Mutating a nanobody against molybdopterin synthase catalytic subunit

The target was a bacterial molybdopterin synthase catalytic subunit.

Target sequence: MFEIVNQKINTDAVIESVATPEAGAISTFIGVTRNFTGDLDVDYLNYEAYDDMAIKMMQKIGDMALEKYDIRKISIVHRIGKVKIKEASVVIAVSSSHRKPAIEACHYAIDTLKELVPIWKKEFLASGEQKWIANRSEVH

Starting nanobody, numbered sequentially along the chain: DVQLQESGGGLVQAGGSLRLSCAASGSISSFFVLGWWRQAPGKEREFVARIVTDGTTNLADSVKGRFTISIDSAENTLALQMNRLKPEDTAVYYCFAFRDDFYWGQGTQVTVSS

This is the structural model for those sequences.
């Protein structure tokens, strides 16, 4: 499952999409919106992407993860548009026979996604200010 | 099978300019994303600039106002114009392209002396 969605991510569906009888482990990464960036209060995020491009690149990340790690399935879903506090912007799920490959492939997938995939976020502050964050923005 | 080849790297004095070029074995316009990443010694590879199919460009904050990314359709190349170079711009610069796969060049060294 490699999708760009314009509504709340169904996290349970993403996890289920990688479940198999042979998998003993599922690793997940869930990127969520927090209510601050540095000292600034964040009200919500707005994500933009080239949807078709982002999907193709996420599919390729999935193919590389399957080739590089001993995993069974991987799914990547990223939300675009308005993302409220505590809502997920991205969910990655990876299944494998054992926990280590699933965790490593999940880490690889999120890092590669943030490095390469053209998805941008704009922070909307409680002050009413707007601030764009690049794909590789490091928000502590 | 796509091959990317960088050129234009070298040694330059701080404040100087370089123009990097990346040639592809096929049409450069066939790619959905083209860009430049760089890796300094002992550091992870970092984003520099990207251009997507609609002509939209993105640059890292550290190079905004100094670097320009462009496609030269006549030469079938991706270019990076680097102005007001600083010693911290010293790195191996990699051409990147995406169509059906991730394609990386072999890299070209840029060294900026103080």
């Amino acid at each position: 499952m490699f999708e760009i969605v314009n509504q709340k991510i169904n996290t349970d569906a993403v996890i289920e999409s990688v479940a198999t009888p042979e998998a003993g482990a599922i690793s997940t990464f869930i990127g969520v919106t927090r209510n601050f960036t540095g000292d600034l209060d964040v009200d919500y995020l707005n994500y933009e992407a080239y949807d078709d491009m982002a999907i193709k690149m996420m599919q390729k990340i999935g193919d590389m993860a399957l080739e590089k790690y001993d995993i069974r399935k991987i799914s990547i879903v990223h939300r675009i548009g308005k993302v409220k506090i505590k809502e997920a912007s991205v969910v990655i799920a990876v299944s494998s026979s054992h926990r280590k490959p699933a965790i490593e492939a999940c880490h690889y997938a999120i890092d590669t996604l943030k490095e390469l995939v053209p998805i941008w976020k704009k922070e909307f502050l409680a002050s009413g200010e707007q601030k764009w964050i690049a794909n590789r923005s490091e928000v502590h | 099978d796509v091959q990317l080849q960088e050129s234009g790297g070298g040694l330059v004095q701080a404040g100087g300019s370089l123009r990097l070029s990346c040639a592809a074995s096929g049409s450069i316009s066939s790619f959905f994303v083209l860009g430049w990443w760089r890796q300094a010694p002992g550091k992870e590879r970092e984003f520099v600039a990207r251009i997507v199919t609609d002509g939209t460009t993105n640059l890292a904050d550290s190079v905004k106002g100094r670097f320009t990314i462009s496609i030269d359709s006549a030469e079938n190349t991706l270019a990076l114009q680097m102005n007001r170079l600083k010693p911290e711009d010293t790195a191996v610069y990699y051409c990147f392209a995406f169509r059906d796969d991730f394609y990386w060049g072999q890299g070209t060294q840029v060294t900026v002396s103080s």

All structures and effects on binding described here came from computer prediction, and none was measured.

1. The first variant carried F32Q in CDR1 of the nanobody, where the phenylalanine had rested against M53 on a target helix. The modelled interaction got stronger, and this variant became the incumbent. Q32 only grazed the target's M53 and K56, so new contacts did not explain the gain. Possibly a bulky, rigid ring was an awkward fit at this spot and a slimmer side chain was easier to accommodate.

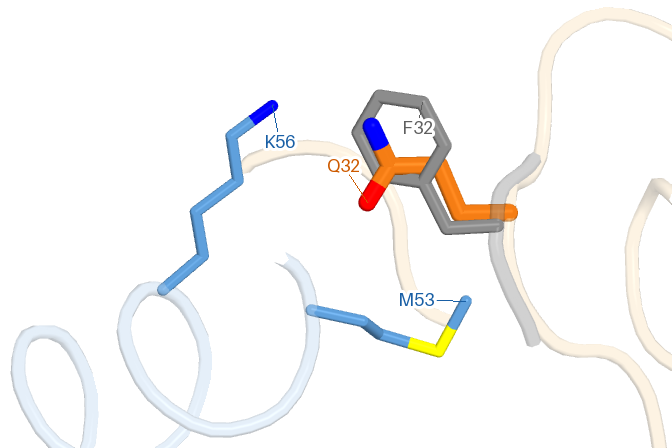
F32Q is shown near target M53 and K56, with the old side chain in gray, the new one in orange and the target's residues in blue. Here and below, any dashes link polar atoms that lie close in one sampled model; the discussion ignores those that don't recur across predictions.

2. D101N replaced a CDR3 aspartate that lay against the target's K60 and formed a salt bridge with it. The mutation was predicted to be neutral, and D101 stayed. N101 still lay along the lysine and made a hydrogen bond in place of the salt bridge. An amide of nearly the same shape apparently served as well as the carboxylate, suggesting that a polar partner for K60 did not have to be charged.

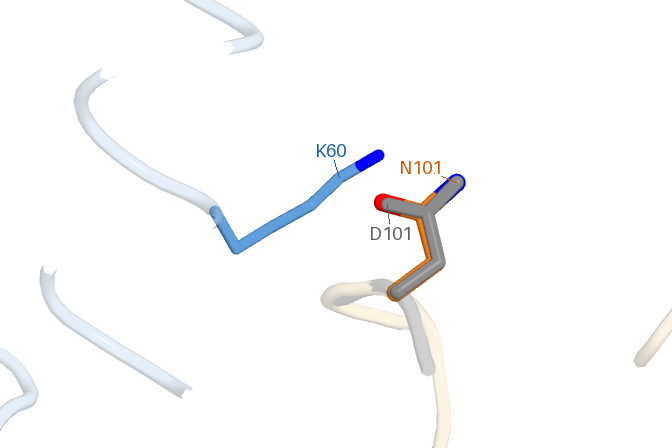
D101N is shown beside target K60.

3. Q32L put a hydrocarbon side chain in place of the CDR1 glutamine, which was in faint contact with target M53 and K56. The modelled interaction was essentially unchanged, so the incumbent kept Q32. Leucine brushed the same residues just as lightly, while the binder's T56 gained contact with target Y50. Since polar and nonpolar residues did equally well here, the earlier gain probably owed more to removing the phenyl ring than to adding an amide.

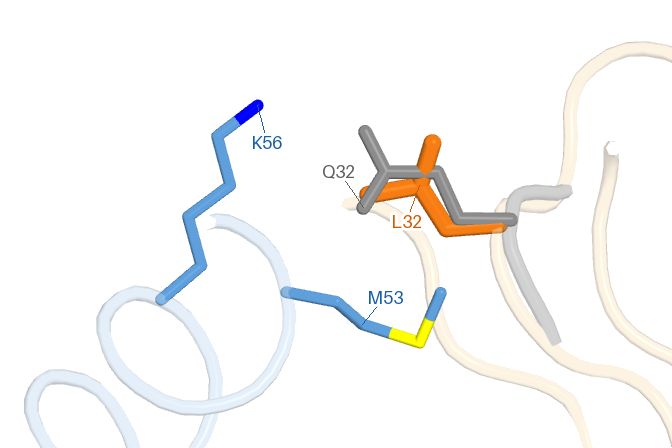
Q32L is shown with target M53 and K56.

4. F102V shortened a CDR3 residue whose ring nestled among M57, K60, I61, M64 and L116, all on target helices. It was predicted to be strongly deleterious and was dropped. The variant could not be placed reliably on the target, leaving no new contacts to interpret. Methionine, isoleucine, leucine and the hydrocarbon stem of a lysine make a greasy surface, and valine, although hydrophobic, was probably too short to cover it.

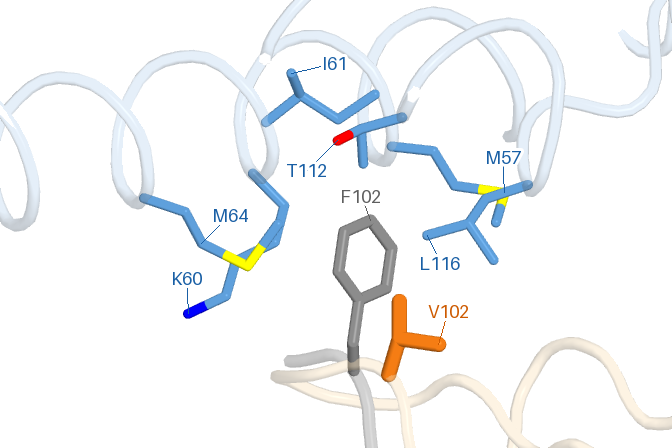
F102V is shown among target M57, K60, I61, M64, T112 and L116.

5. F98L altered another CDR3 phenylalanine, this one lying across the target's K56, M57 and K60. The modelled interaction got much weaker, and F98 was retained. No trustworthy binding arrangement emerged for the leucine variant. A flat aromatic face can cover a methionine and the stems of neighbouring lysines together, and the smaller, branched leucine presumably could not do the same.

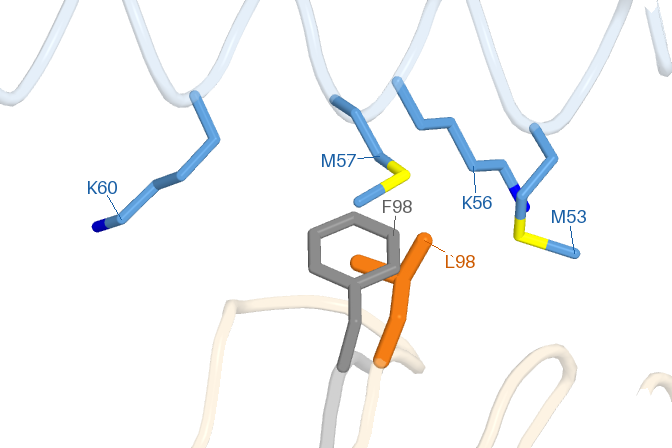
F98L is shown against target M53, K56, M57 and K60.

6. F98Y/F102H changed both CDR3 rings at once. F98 had covered target K56, M57 and K60, and F102 had touched M57, K60, I61, M64 and L116. The pair was predicted to be highly deleterious and was not carried forward. The position of the nanobody on the target became uncertain. Both mutations kept a ring but added polar atoms, which may have been costly to bury against a largely nonpolar surface. Their separate contributions could not be told apart.

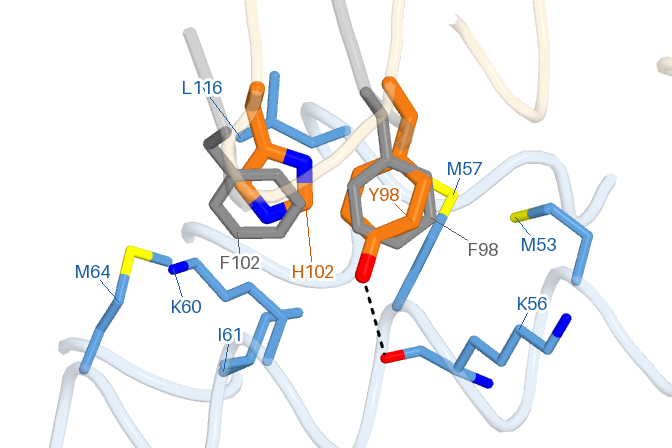
F98Y/F102H is shown with target M53, K56, M57, K60, I61, M64 and L116.

7. R50N exchanged a CDR2 arginine for a shorter, uncharged residue. In the incumbent, the arginine leaned on P118 in a target loop. The modelled interaction got weaker, and R50 remained. N50 made only glancing contact with the target's P118 and W120. Asparagine probably lacked the reach to lie against the proline or to approach the backbone of target L116, to which the arginine had hydrogen-bonded in the starting model.

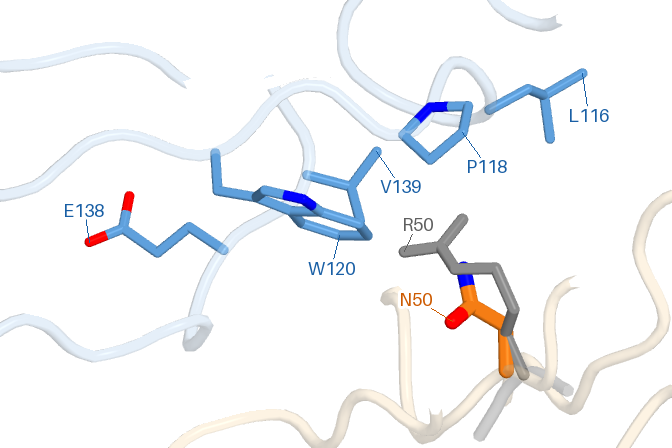
R50N is shown near target L116, P118, W120, E138 and V139.

8. V52F enlarged a CDR2 valine that sat against target Y50 and M53. This was predicted to be beneficial, and the variant, now F32Q/V52F, took over as the incumbent. F52 contacted the target's Y50 and P118, and the binder's F98 picked up contact with M53. Aromatic rings pair well with both tyrosine and proline, so the larger side chain probably helped by spanning these loop residues, which valine had not done.

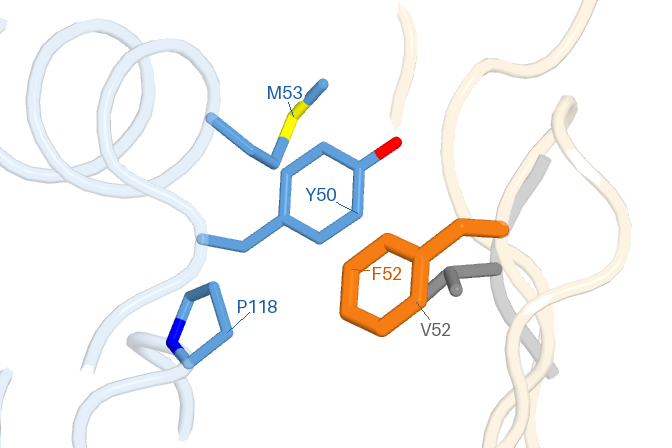
V52F is shown with target Y50, M53 and P118.

9. D100Q lengthened and neutralized a CDR3 aspartate that only skimmed the target's K60. The modelled interaction got far weaker, and the mutation was discarded. The nanobody settled in a different position, in which Q100 had no consistent contact with the target. So slight an original contact did not account for so large a loss. The aspartate may have supported the shape of CDR3, or its negative charge may have suited the lysine-bearing helix nearby.

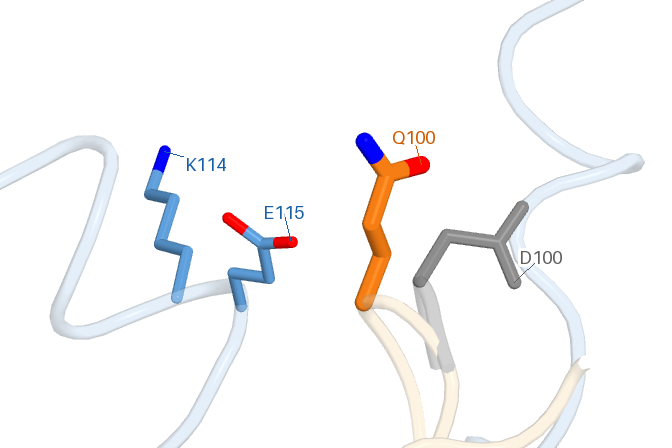
D100Q is shown with target K114 and E115, the earlier binder being superposed on the variant's pose.

10. D100R reversed the charge of the same binder aspartate, at the fringe of target K60. A strongly deleterious effect was predicted, and the incumbent kept D100. This time the prediction gave no dependable placement for the nanobody. Repulsion from the target's lysines could have contributed, but uncharged glutamine had also fared badly. The simpler inference was that the aspartate itself supplied something, whether charge or loop geometry, that neither replacement did.

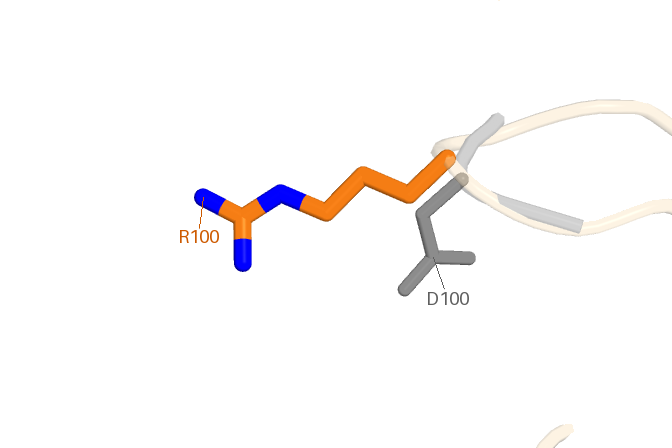
D100R is shown with the variant superposed on the incumbent's pose, with no target residue near enough to be drawn.

11. F96I, at the base of CDR3, replaced a ring that pressed on the target's L116. The modelled interaction got weaker, so F96 stayed. I96 retained only marginal contact with L116, and the binder's F102 lost its contact with target I61. Isoleucine branches right next to the backbone, and that shape may have fitted poorly between the target leucine and the rest of CDR3.

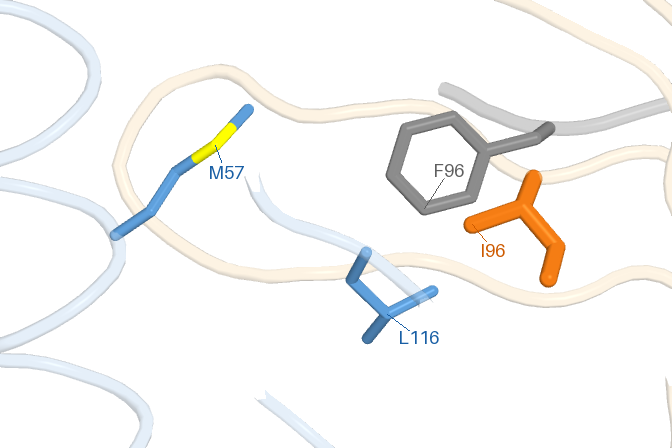
F96I is shown beside target M57 and L116.

12. F52P/D100L combined a mutation in CDR2 with one in CDR3. F52 had bridged target Y50 and P118, while D100 had been in slight contact with K60. The combination was predicted to be severely deleterious and was set aside. No credible arrangement of the complex was found. Proline removed an aromatic ring and constrained the backbone, and leucine removed an aspartate that had already proved sensitive to replacement. Either could have been enough, and this variant did not distinguish them.

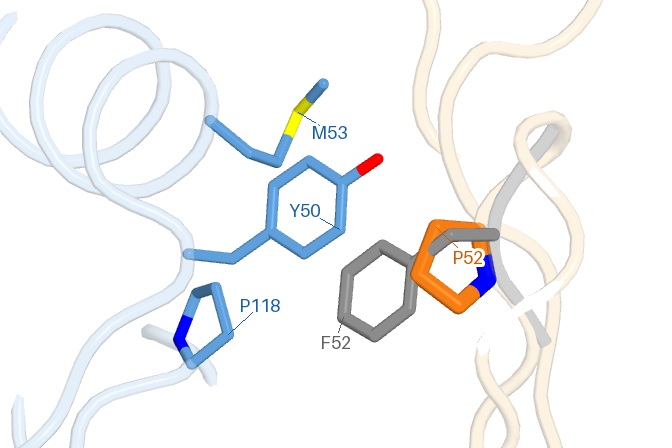
F52P is shown with target Y50, M53 and P118, the variant being superposed on the incumbent's pose.

13. N58Q/F98W lengthened a CDR2 asparagine that touched W120 on a target strand, and enlarged the CDR3 ring that lay over target M53, K56 and M57. The modelled interaction got stronger, and both mutations entered the incumbent. The nanobody shifted on the target. W98 covered M53, K56 and M57 and extended to K60, while Q58 only brushed W120 and N135. The binder's R50 also regained its hydrogen bond to the backbone of target L116. A broader aromatic face along the helix was a plausible source of the gain, but neither mutation was tested alone, so the credit belonged to the pair.

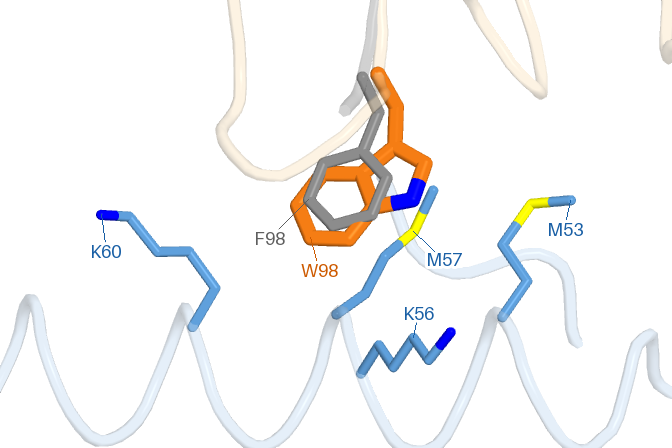
F98W is shown against target M53, K56, M57 and K60.

14. D54G removed the side chain of a CDR2 aspartate that touched the target's Y50 and hydrogen-bonded to it. The predicted effect was neutral, and the incumbent was left as it was. G54 had no lasting contact with the target, the nanobody moved, and its Q32 lost contact with target M53. The contacts did not explain why these losses cost nothing. A hydrogen bond that merely replaces bonds to water often contributes little, which may have been the case here.

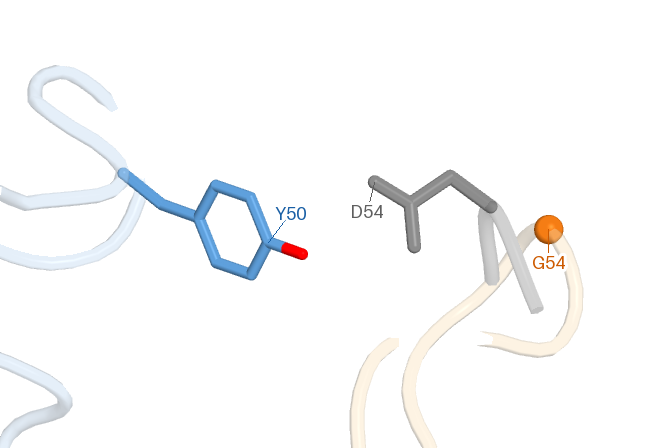
D54G is shown next to target Y50.

15. F96L returned to the CDR3 phenylalanine resting on target L116, this time with leucine. The modelled interaction got neither stronger nor weaker, and F96 was kept. L96 made only light contact with L116, the binder's F102 lost contact with target I61, and its D54 no longer lay against target Y50. In exchange, framework W37 formed a hydrogen bond to the backbone of target E115, and the binder's Q58 settled against W120. Isoleucine had caused the same losses at L116 and I61, so these new contacts may have compensated. Leucine's different branching could have allowed the adjustment, although the two mutations were made in different incumbents.

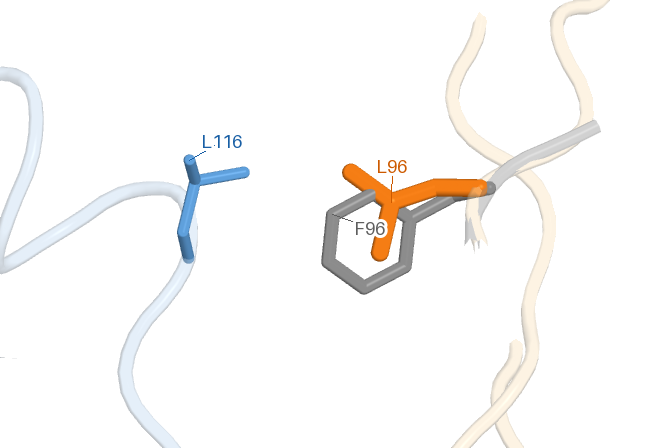
F96L is shown beside target L116.

16. R50L made a nonpolar residue of the CDR2 arginine, which lay on target P118 and donated a hydrogen bond to the backbone of L116. The mutation was predicted to be very deleterious and was rejected. The nanobody was displaced, L50 was left just grazing the target's P118 and I119, and the binder's F96 came away from L116. Leucine could not donate the hydrogen bond, and asparagine, a shorter donor, had also been unfavourable. The position therefore seemed to need both length and a polar tip.

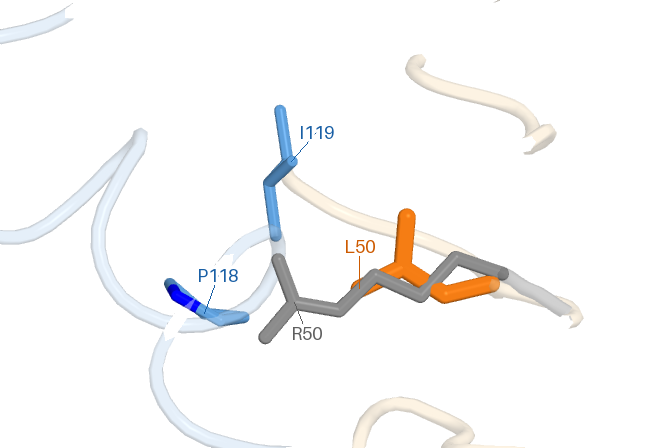
R50L is shown with target P118 and I119, the earlier binder being superposed on the variant's pose.

17. W98D placed a small acidic residue where the CDR3 tryptophan had spread over target M53, K56, M57 and K60. The modelled interaction got drastically weaker, and W98 was retained. The variant had no well-defined position on the target. Although the lysines might have seemed to invite a negative charge, aspartate gave up the surface that covered their stems and the methionines. Together with the leucine result, this suggested that the site needed a broad aromatic face more than a complementary charge.

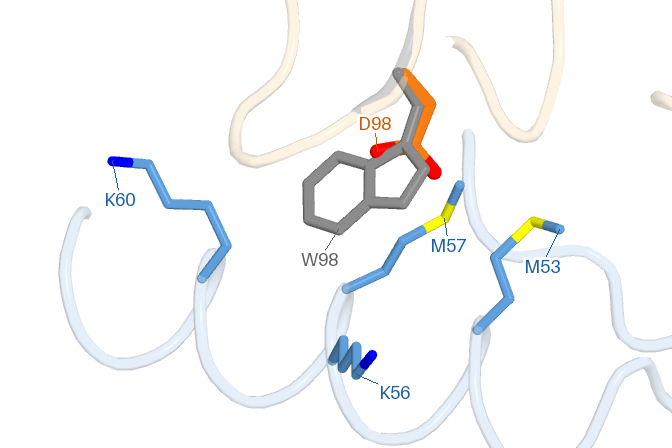
W98D is shown with target M53, K56, M57 and K60, the variant being superposed on the incumbent's pose.

The best design overall was the incumbent from variant 13, which carried F32Q/V52F/N58Q/F98W. Its modelled interaction was much stronger than that of the starting nanobody, and its interface was predicted with confidence.

Final sequence: DVQLQESGGGLVQAGGSLRLSCAASGSISSFQVLGWWRQAPGKEREFVARIFTDGTTQLADSVKGRFTISIDSAENTLALQMNRLKPEDTAVYYCFAWRDDFYWGQGTQVTVSS

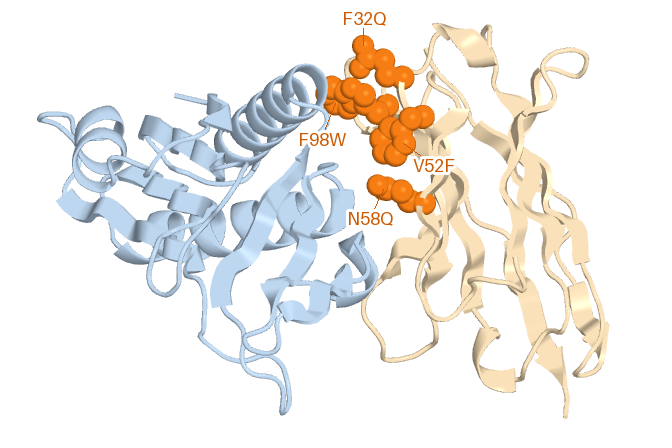
The whole final complex is shown with the target in pale blue, the binder in pale orange and the side chains that differ from the start as orange spheres.

Taken together, the predictions favoured large, mostly nonpolar aromatic residues in CDR3 against the target's helical surface. Binder F102 filled the patch formed by M57, K60, I61, M64 and L116, and W98 covered M53, K56, M57 and K60. Target L116 was also met by the binder's F96, where leucine was tolerated but isoleucine was not. In the framework, which was never varied, W37 and W104 lay on L116, R45 formed a salt bridge with target E115, and F47 touched target R136.

In CDR2, the predictions favoured a phenylalanine at 52, reaching target Y50, M53 and P118 in the final model, and an arginine at 50, long enough to lie on P118 and hydrogen-bond to the backbone of L116. They also favoured keeping the binder's D100, despite its minimal contact. The edges were more forgiving: glutamine or leucine was preferred to phenylalanine at binder position 32, aspartate and asparagine were equivalent at 101, and the side chain at 54 was dispensable. The changes to avoid, according to the models, were shrinking the residue at 98 or 102, making both of those rings more polar together, shortening R50 and replacing D100.